A loop phenylalanine, next to a histidine, is the most distinctive residue of this site on 7,8-dihydroneopterin aldolase from the PVC group. The helices on either side mix small and aliphatic residues with lysines and arginines. The binder was a nanobody of 118 residues, numbered sequentially. All structures and outcomes here came from a prediction model, and real binding may differ.

Target sequence: MSSDRKTMDQIRLSRITLNTVIGVNPRERKTPQPVNVDLTLHLDLRAAGRRDRLRDTIDYAALVQRVRKVASKSHFRLLESLAEALAGLCLREKRVAAVDVTVEKPQALPGIGVAVTISRSR

Starting nanobody: QVQLQESGGGLVQPGGSLRLSCIASGRTFDLLSMGWFRQVPGKERTFVSGILWEIGFRYYVNSVKGRFTISRDRAKNTVYLQMNSLKPEDTAVYYCAASTYDSDDDYWGQGTQVTVSS

The predicted pose of the binder on its target:
């Protein structure tokens, strides 16, 4: 692990609500359900902050739209698989050195949500 | 507008193999995913396998995992489904499907018949 990642700047995209087909139970295989996603993008923001130019940072509005679209068309069984796919999507942004992805199924069990958090770096 | 053309279906004995191909044409610069569905007469079309176009992430319905392999050739805008260890219950019309980022509509091919019978 790079020692500089703990001090790297970040963009947090929180409370991304998606509808996706996910889960292994038969009833889950046909009906989309809500899933909550948090993304933390680790990157250097110094140039963007100093120059006030969009090209020096990530178009996070576009990224969120791609994330929503991938989820809406996906049929993963496991939260881990959805998280891996979303991490891969984030890391296509060349400026992003690492990403933390949390995917939560808020209705996994009665009164209990289940979440998976993964971290991936280039 | 994305147009899809399947090929590779046919009649095969149980335990045999077939390889389906699907070529995407038209406005393919914005592909999100490609994949395969199948349909038995009188039933809904069901998901078989898909691949996220940009990152190559592959996924399968449980009943075909280990027997079917999806792959892609981005240069040719082509998705493949290698179907091994075929069983009579795999008999269906197989449809290629594609999604793009710029539309909520899915695109579908015309289908190719796969029949597994002795």
């Amino acid at each position: 692990m790079s020692s500089d990642r703990k001090t790297m700047d970040q963009i947090r995209l929180s409370r991304i609500t998606l509808n996706t087909v996910i889960g292994v139970n038969p009833r889950e295989r046909k009906t989309p359900q809500p899933v909550n996603v948090d993304l933390t993008l680790h990157l250097d923001l110094r140039a963007a902050g100093r120059r006030d130019r969009l090209r020096d940072t990530i178009d996070y509005a576009a990224l969120v739209q791609r994330v929503r679209k991938v989820a809406s068309k996906s049929h993963f069984r496991l939260l881990e698989s959805l998280a891996e796919a979303l991490a891969g999507l984030c890391l296509r942004e060349k400026r992003v050195a690492a990403v933390d992805v949390t995917v939560e199924k808020p209705q996994a069990l009665p009164g209990i949500g289940v979440a998976v958090t993964i971290s991936r770096s280039r | 507008q994305v147009q899809l053309q399947e090929s590779g279906g046919g009649l095969v004995q149980p335990g045999g193999s077939l390889r389906l191909s699907c070529i995407a044409s038209g406005r393919t610069f914005d592909l999100l995913s490609m994949g395969w569905f199948r349909q038995v007469p009188g039933k809904e079309r069901t998901f078989v396998s898909g691949i996220l176009w940009e990152i190559g992430f592959r996924y399968y319905v449980n009943s075909v995992k280990g027997r079917f392999t999806i792959s892609r050739d981005r240069a040719k805008n082509t998705v493949y489904l290698q179907m091994n260890s075929l069983k009579p219950e795999d008999t269906a019309v197989y449809y290629c499907a594609a999604s793009t980022y710029d539309s909520d509509d899915d695109y579908w091919g015309q289908g190719t018949q796969v029949t597994v019978s002795s």

Each variant was built on, and compared with, the best design so far, called the reference. The first reference was the starting nanobody, which the model could not place reliably on the target.

## Variant 1: F57Y+S99T+D106W

F57Y in CDR2, with S99T+D106W in CDR3, was predicted to bind more weakly. Neither this variant nor the starting design had a dependable pose, so contacts could not explain the difference.

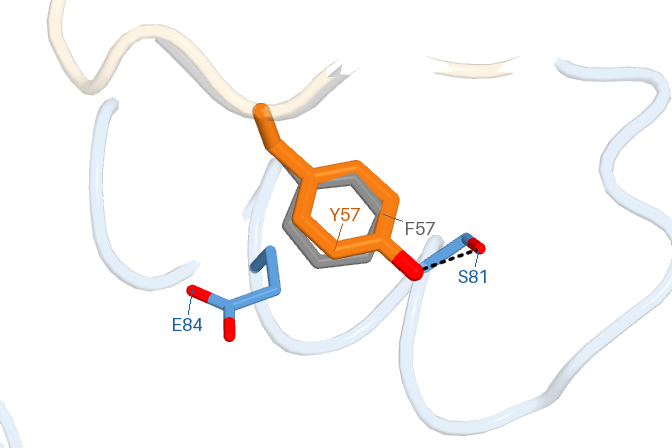
F57Y near target S81 and E84, with the old binder laid onto the new pose (old side chain gray, new one orange, target residues blue). In every panel, a dashed line is a polar contact in that particular model; a bond that most other predictions lack is treated as absent in the text.

## Variant 2: L52I

L52I in CDR2 was expected to be a stronger binder and became the reference. The nanobody now settled into a defined pose, although I52 only grazed target V70. Isoleucine branches closer to the backbone than leucine, so it may have helped by shaping CDR2.

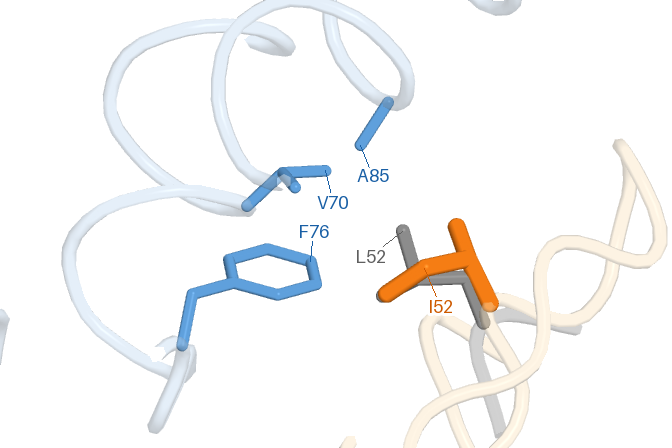
L52I with target V70, F76 and A85.

## Variant 3: Y59V+T100I+Y101W

With Y59V in CDR2 and T100I+Y101W in CDR3, predicted binding was about the same, and the reference stayed. V59 kept the tyrosine's contact with target F76 but lost H75. Position 100 still just brushed target K69, and W101 lay against R66, K69 and V70 as the tyrosine had, suggesting room for a larger ring. Binder E54 lost its packing on target L89.

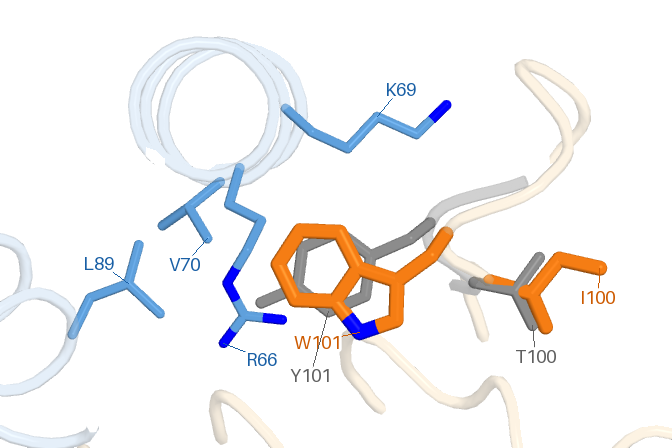
Y101W and T100I with target R66, K69, V70 and L89.

## Variant 4: D104S

D104S in CDR3 was predicted to bind much more weakly. The aspartate had formed a salt bridge with target K69 and a backbone hydrogen bond to K73. Serine left no reliable pose, which suggested that negative charge beside these lysines helped anchor the loop.

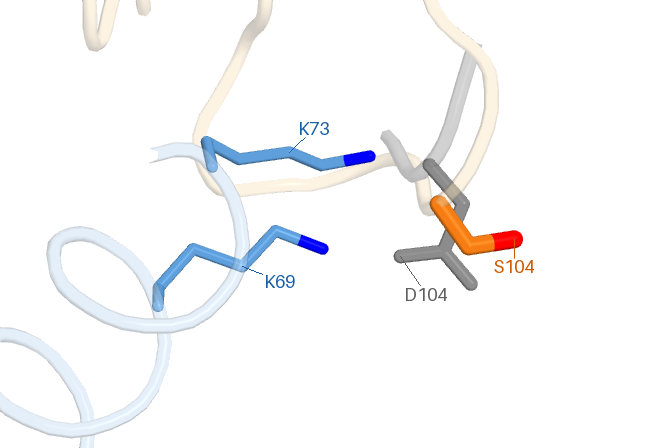
D104S with target K69 and K73.

## Variant 5: F57H

F57H was expected to be a far weaker binder. Binder F57 had rested on target F76, S81, E84 and A85, and with histidine the pose became uncertain. The smaller, more polar ring probably covered that patch less well in this background.

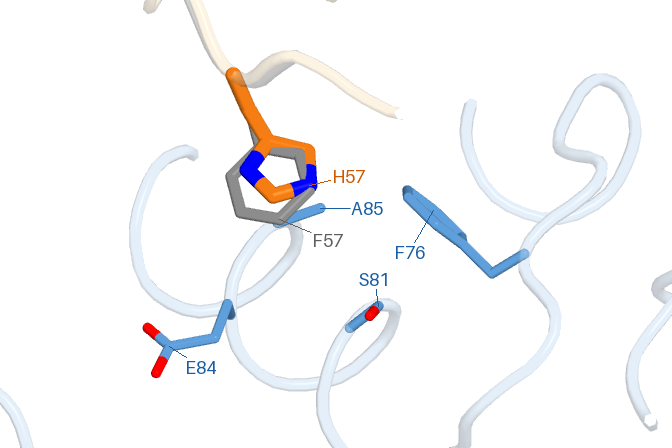
F57H laid onto the earlier pose, with target F76, S81, E84 and A85.

## Variant 6: L32F+I55T+D106A

Predicted binding was much weaker for L32F+I55T+D106A, which changed all three CDRs. Binder L32 had packed against target K69, V70 and K73, I55 had covered A85, G88, L89 and R92, and D106 had paired with the charge of K73. Added bulk, reduced hydrophobic surface or the missing salt bridge could each have cost the variant its defined pose.

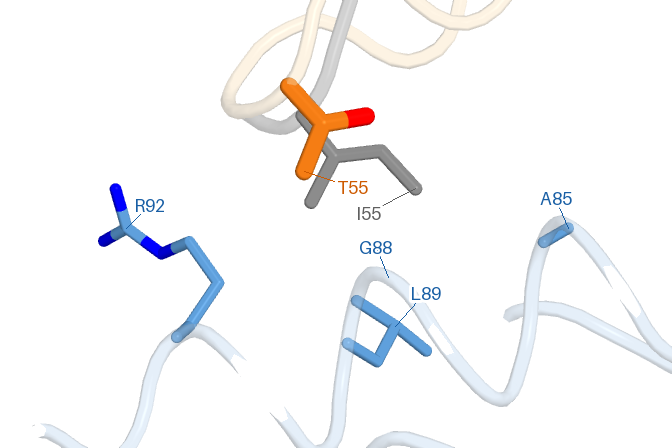
I55T laid onto the earlier pose, with target A85, G88, L89 and R92.

## Variant 7: F57R+S103L+D105G

F57R+S103L+D105G was predicted to bind far more weakly and could not be placed reliably. Besides removing the ring at 57, it altered two CDR3 residues: S103, which had a backbone hydrogen bond to target K69, and D105, which lightly touched K73. It also made the binder more positive, plausibly a poor match for this basic site.

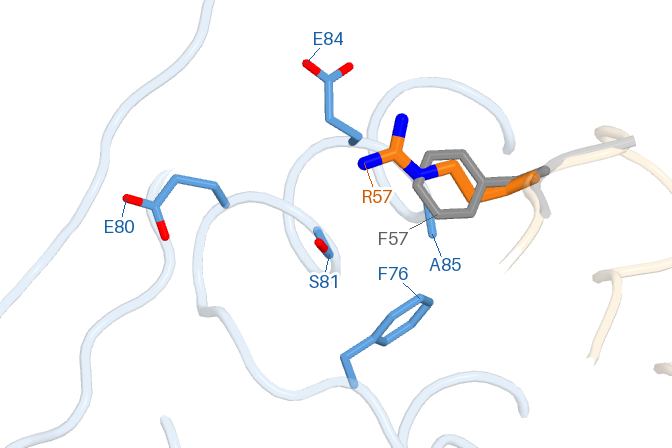
F57R laid onto the earlier pose, with target F76, E80, S81, E84 and A85.

## Variant 8: F57I

F57I was expected to be a much weaker binder, with no settled pose. Hydrophobicity alone was apparently not enough here, perhaps because a branched side chain could not reproduce the flat ring's fit against target F76 and A85.

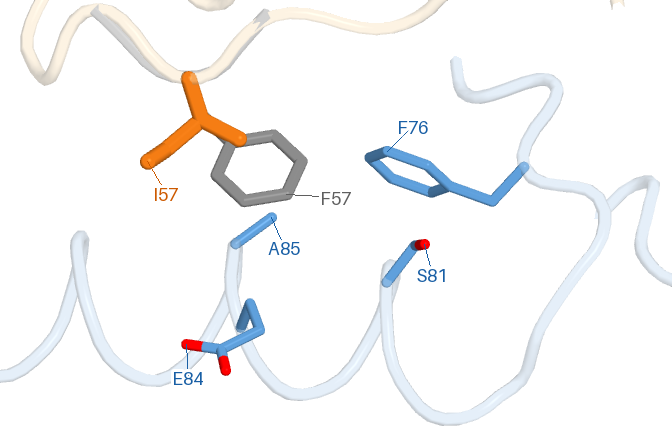
F57I laid onto the earlier pose, with target F76, S81, E84 and A85.

## Variant 9: I55H+Y101E+S103Q

The model predicted far weaker binding for I55H+Y101E+S103Q and gave no trustworthy pose. Polar side chains replaced both I55, which had lain by target G88 and L89, and Y101, which had covered R66, K69 and V70. A glutamate facing basic residues did not make up for the changes, whose separate effects were unknown.

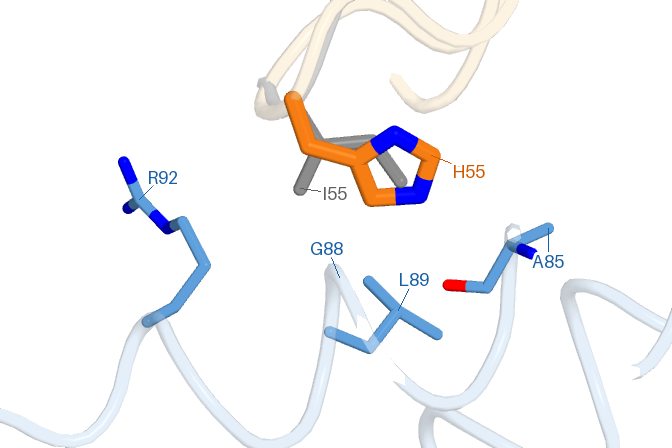
I55H laid onto the earlier pose, with target A85, G88, L89 and R92.

## Variant 10: F57L+Y101F+S103F

F57L+Y101F+S103F was predicted to bind much more weakly, and its placement was uncertain. It removed the ring facing target F76, deleted the hydroxyl of binder Y101 and put a bulky group where S103 had approached target K69. Even the conservative Y101F could not be judged in that company.

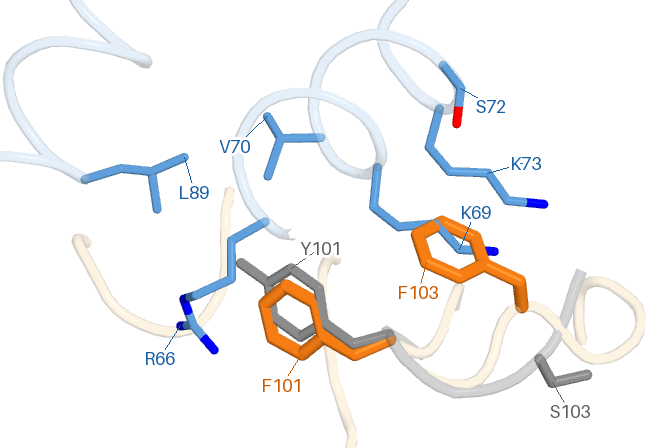
Y101F and S103F laid onto the earlier pose, with target R66, K69, V70, S72, K73 and L89.

## Variant 11: Y101N

Y101N was expected to be a weaker binder. The tyrosine's packing on target R66, K69 and V70 gave way to an unreliable pose. A broad ring can lie along the carbon stems of arginine and lysine, and asparagine was probably too short and polar to do so.

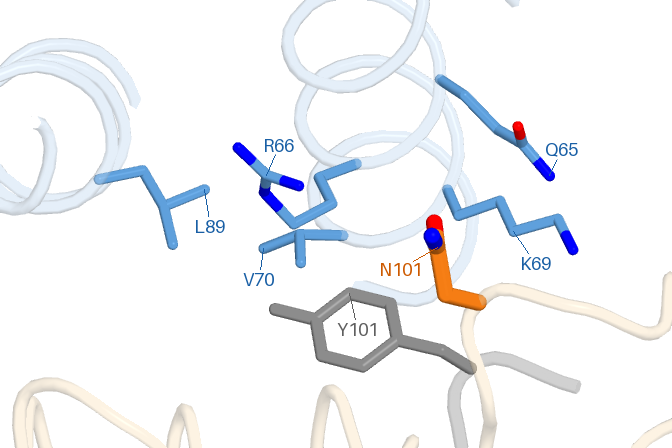
Y101N with target Q65, R66, K69, V70 and L89.

## Variant 12: L32V+I55L+Y101T

For L32V+I55L+Y101T, the prediction was much weaker binding. The substitutions shortened the side chain facing target K69, V70 and K73, reshaped the one facing G88 and L89, and removed the ring at 101. No dependable pose remained. Losing the ring was a plausible contributor, given variant 11, but was not isolated.

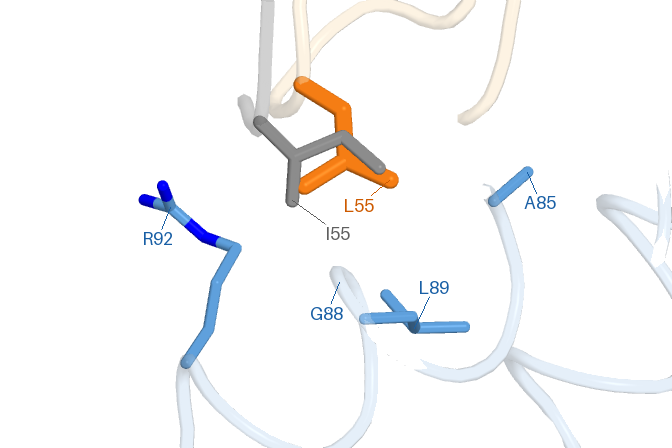
I55L with target A85, G88, L89 and R92.

## Variant 13: L32V

L32V in CDR1 was predicted to bind much more tightly and became the reference, carrying L52I with it. Valine kept the contacts with target K69 and V70 and gave up K73. Binder I52 now packed on target F76, and Y59 gained a hydrogen bond to the H75 backbone, while E54 lost L89 and Y101 lost V70. The shorter side chain may have let CDR2 settle against the target loop. Its presence in variant 12 pointed to the other two substitutions as the problem there.

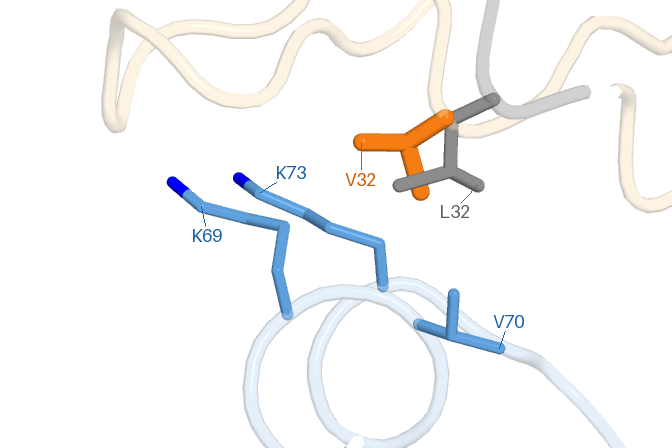
L32V with target K69, V70 and K73.

## Variant 14: F57N

F57N was expected to be a far weaker binder. Where phenylalanine had contacted target F76, E84 and A85, asparagine reached only A85. The hydrogen bond from binder Y59 moved from the backbone of target H75 to that of K73. Binder F37 also lost H75, and E54 lost its salt bridge to target R66. Together these changes suggested a loosened hold on the target loop.

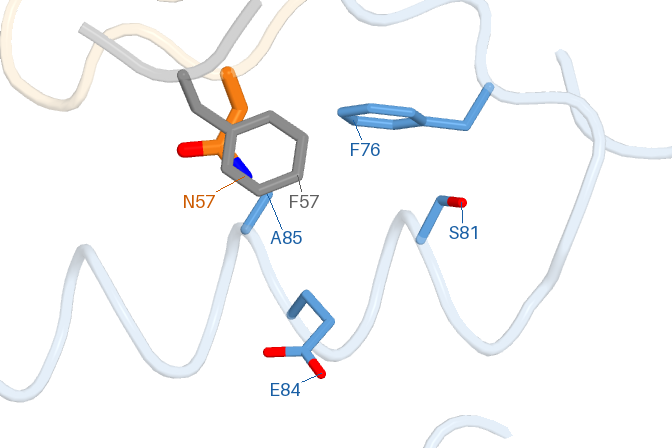
F57N with target F76, S81, E84 and A85.

## Variant 15: F57Y+Y59L+Y101F

Much weaker binding was predicted for F57Y+Y59L+Y101F, which had no reliable pose. Binder Y59 had packed on target H75 and F76 and hydrogen bonded to the H75 backbone, a bond that leucine's side chain cannot make. Adding a hydroxyl at 57 or removing one at 101 could also have contributed.

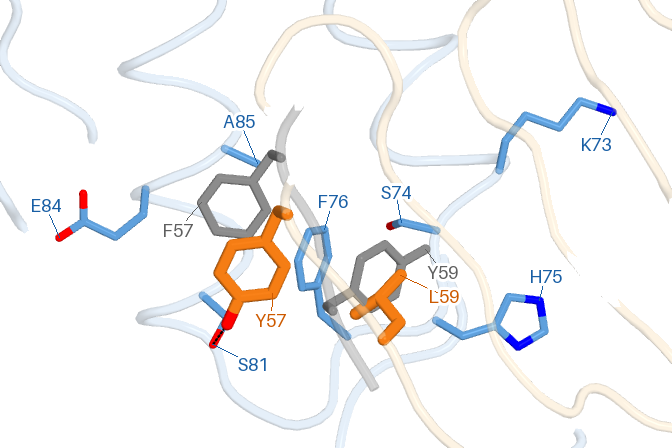
F57Y and Y59L with target K73, S74, H75, F76, S81, E84 and A85.

## Variant 16: S33T

S33T in CDR1 was predicted to bind more weakly. Serine had made no consistent target contact, whereas threonine packed on target K73. Binder Y59, however, lost its hydrogen bond to the H75 backbone, which in this background may have outweighed the new contact.

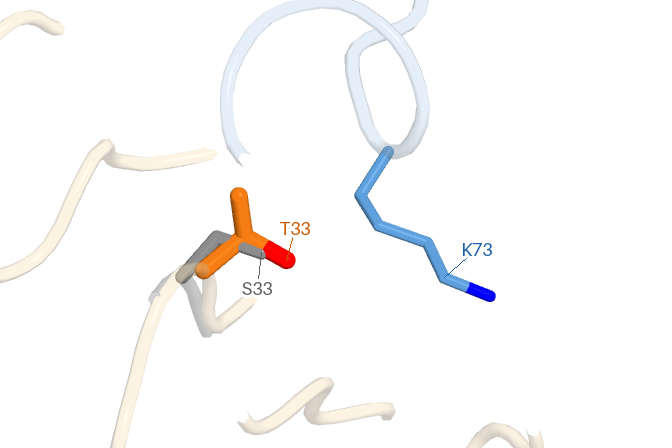
S33T with target K73.

## Variant 17: F29S+S33T+F57N

F29S+S33T+F57N was expected to be a stronger binder and became the reference. Position 29 in CDR1 had no lasting target contact before or after. T33 again packed on target K73, and N57 now reached F76 as well as A85. Binder F37 lost target H75, and the salt bridges from binder E44 and E54 to target K30 and R66, respectively, disappeared.

The contacts did not explain the gain. S33T and F57N had each been unfavorable alone, so their effects depended on context. F29S may have altered the shape of CDR1, but it was never tested separately.

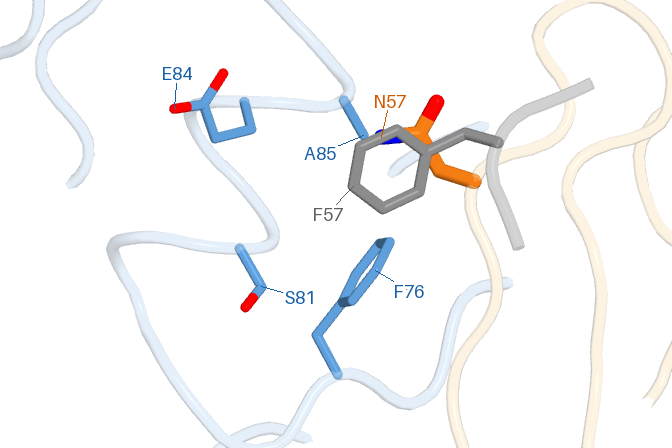
F57N with target F76, S81, E84 and A85.

## The resulting design

Variant 17 was the best overall, carrying F29S+L32V+S33T+L52I+F57N. It was predicted to bind much more tightly than the starting nanobody, with a confidently modelled interface.

Final nanobody: QVQLQESGGGLVQPGGSLRLSCIASGRTSDLVTMGWFRQVPGKERTFVSGIIWEIGNRYYVNSVKGRFTISRDRAKNTVYLQMNSLKPEDTAVYYCAASTYDSDDDYWGQGTQVTVSS

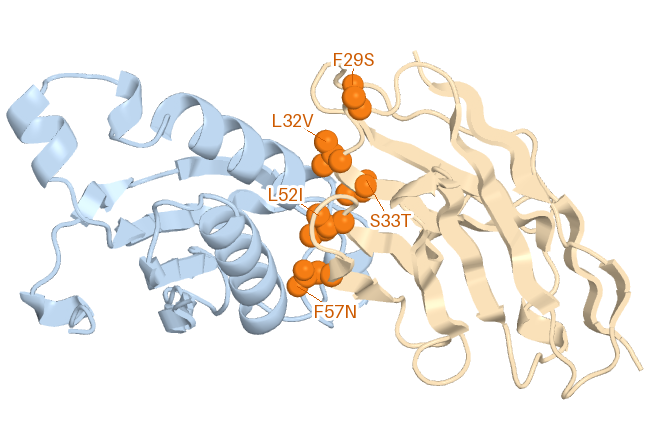
The final complex, with the target pale blue, the binder pale orange and side chains that differ from the start as orange spheres.

## What the target wants

Along the target helix bearing R66, K69, V70 and K73, the predictions favored acidic and aromatic side chains in CDR3. Binder D104 paired with K69 and D106 with K73, though only D104 was tested alone. Position 101 appeared to need a broad ring over R66 and K69, with tryptophan tolerated in one combination. Compact, branched V32 and I52, both against target V70, gave the two single-substitution gains.

On the other helix, binder I55 covered A85, G88, L89 and R92, and E54 formed a salt bridge with R92. Every replacement of I55 was predicted to weaken binding, though always alongside other substitutions. The target loop was held by binder I52, N57 and Y59 at F76, with framework F47 on H75 and N62 hydrogen bonded to R77.

The predictions argued against removing the charge at 104, putting a small polar residue at 101, or changing F57 by itself. Asparagine at 57 was favored only together with F29S+S33T, so those three are best kept as a set.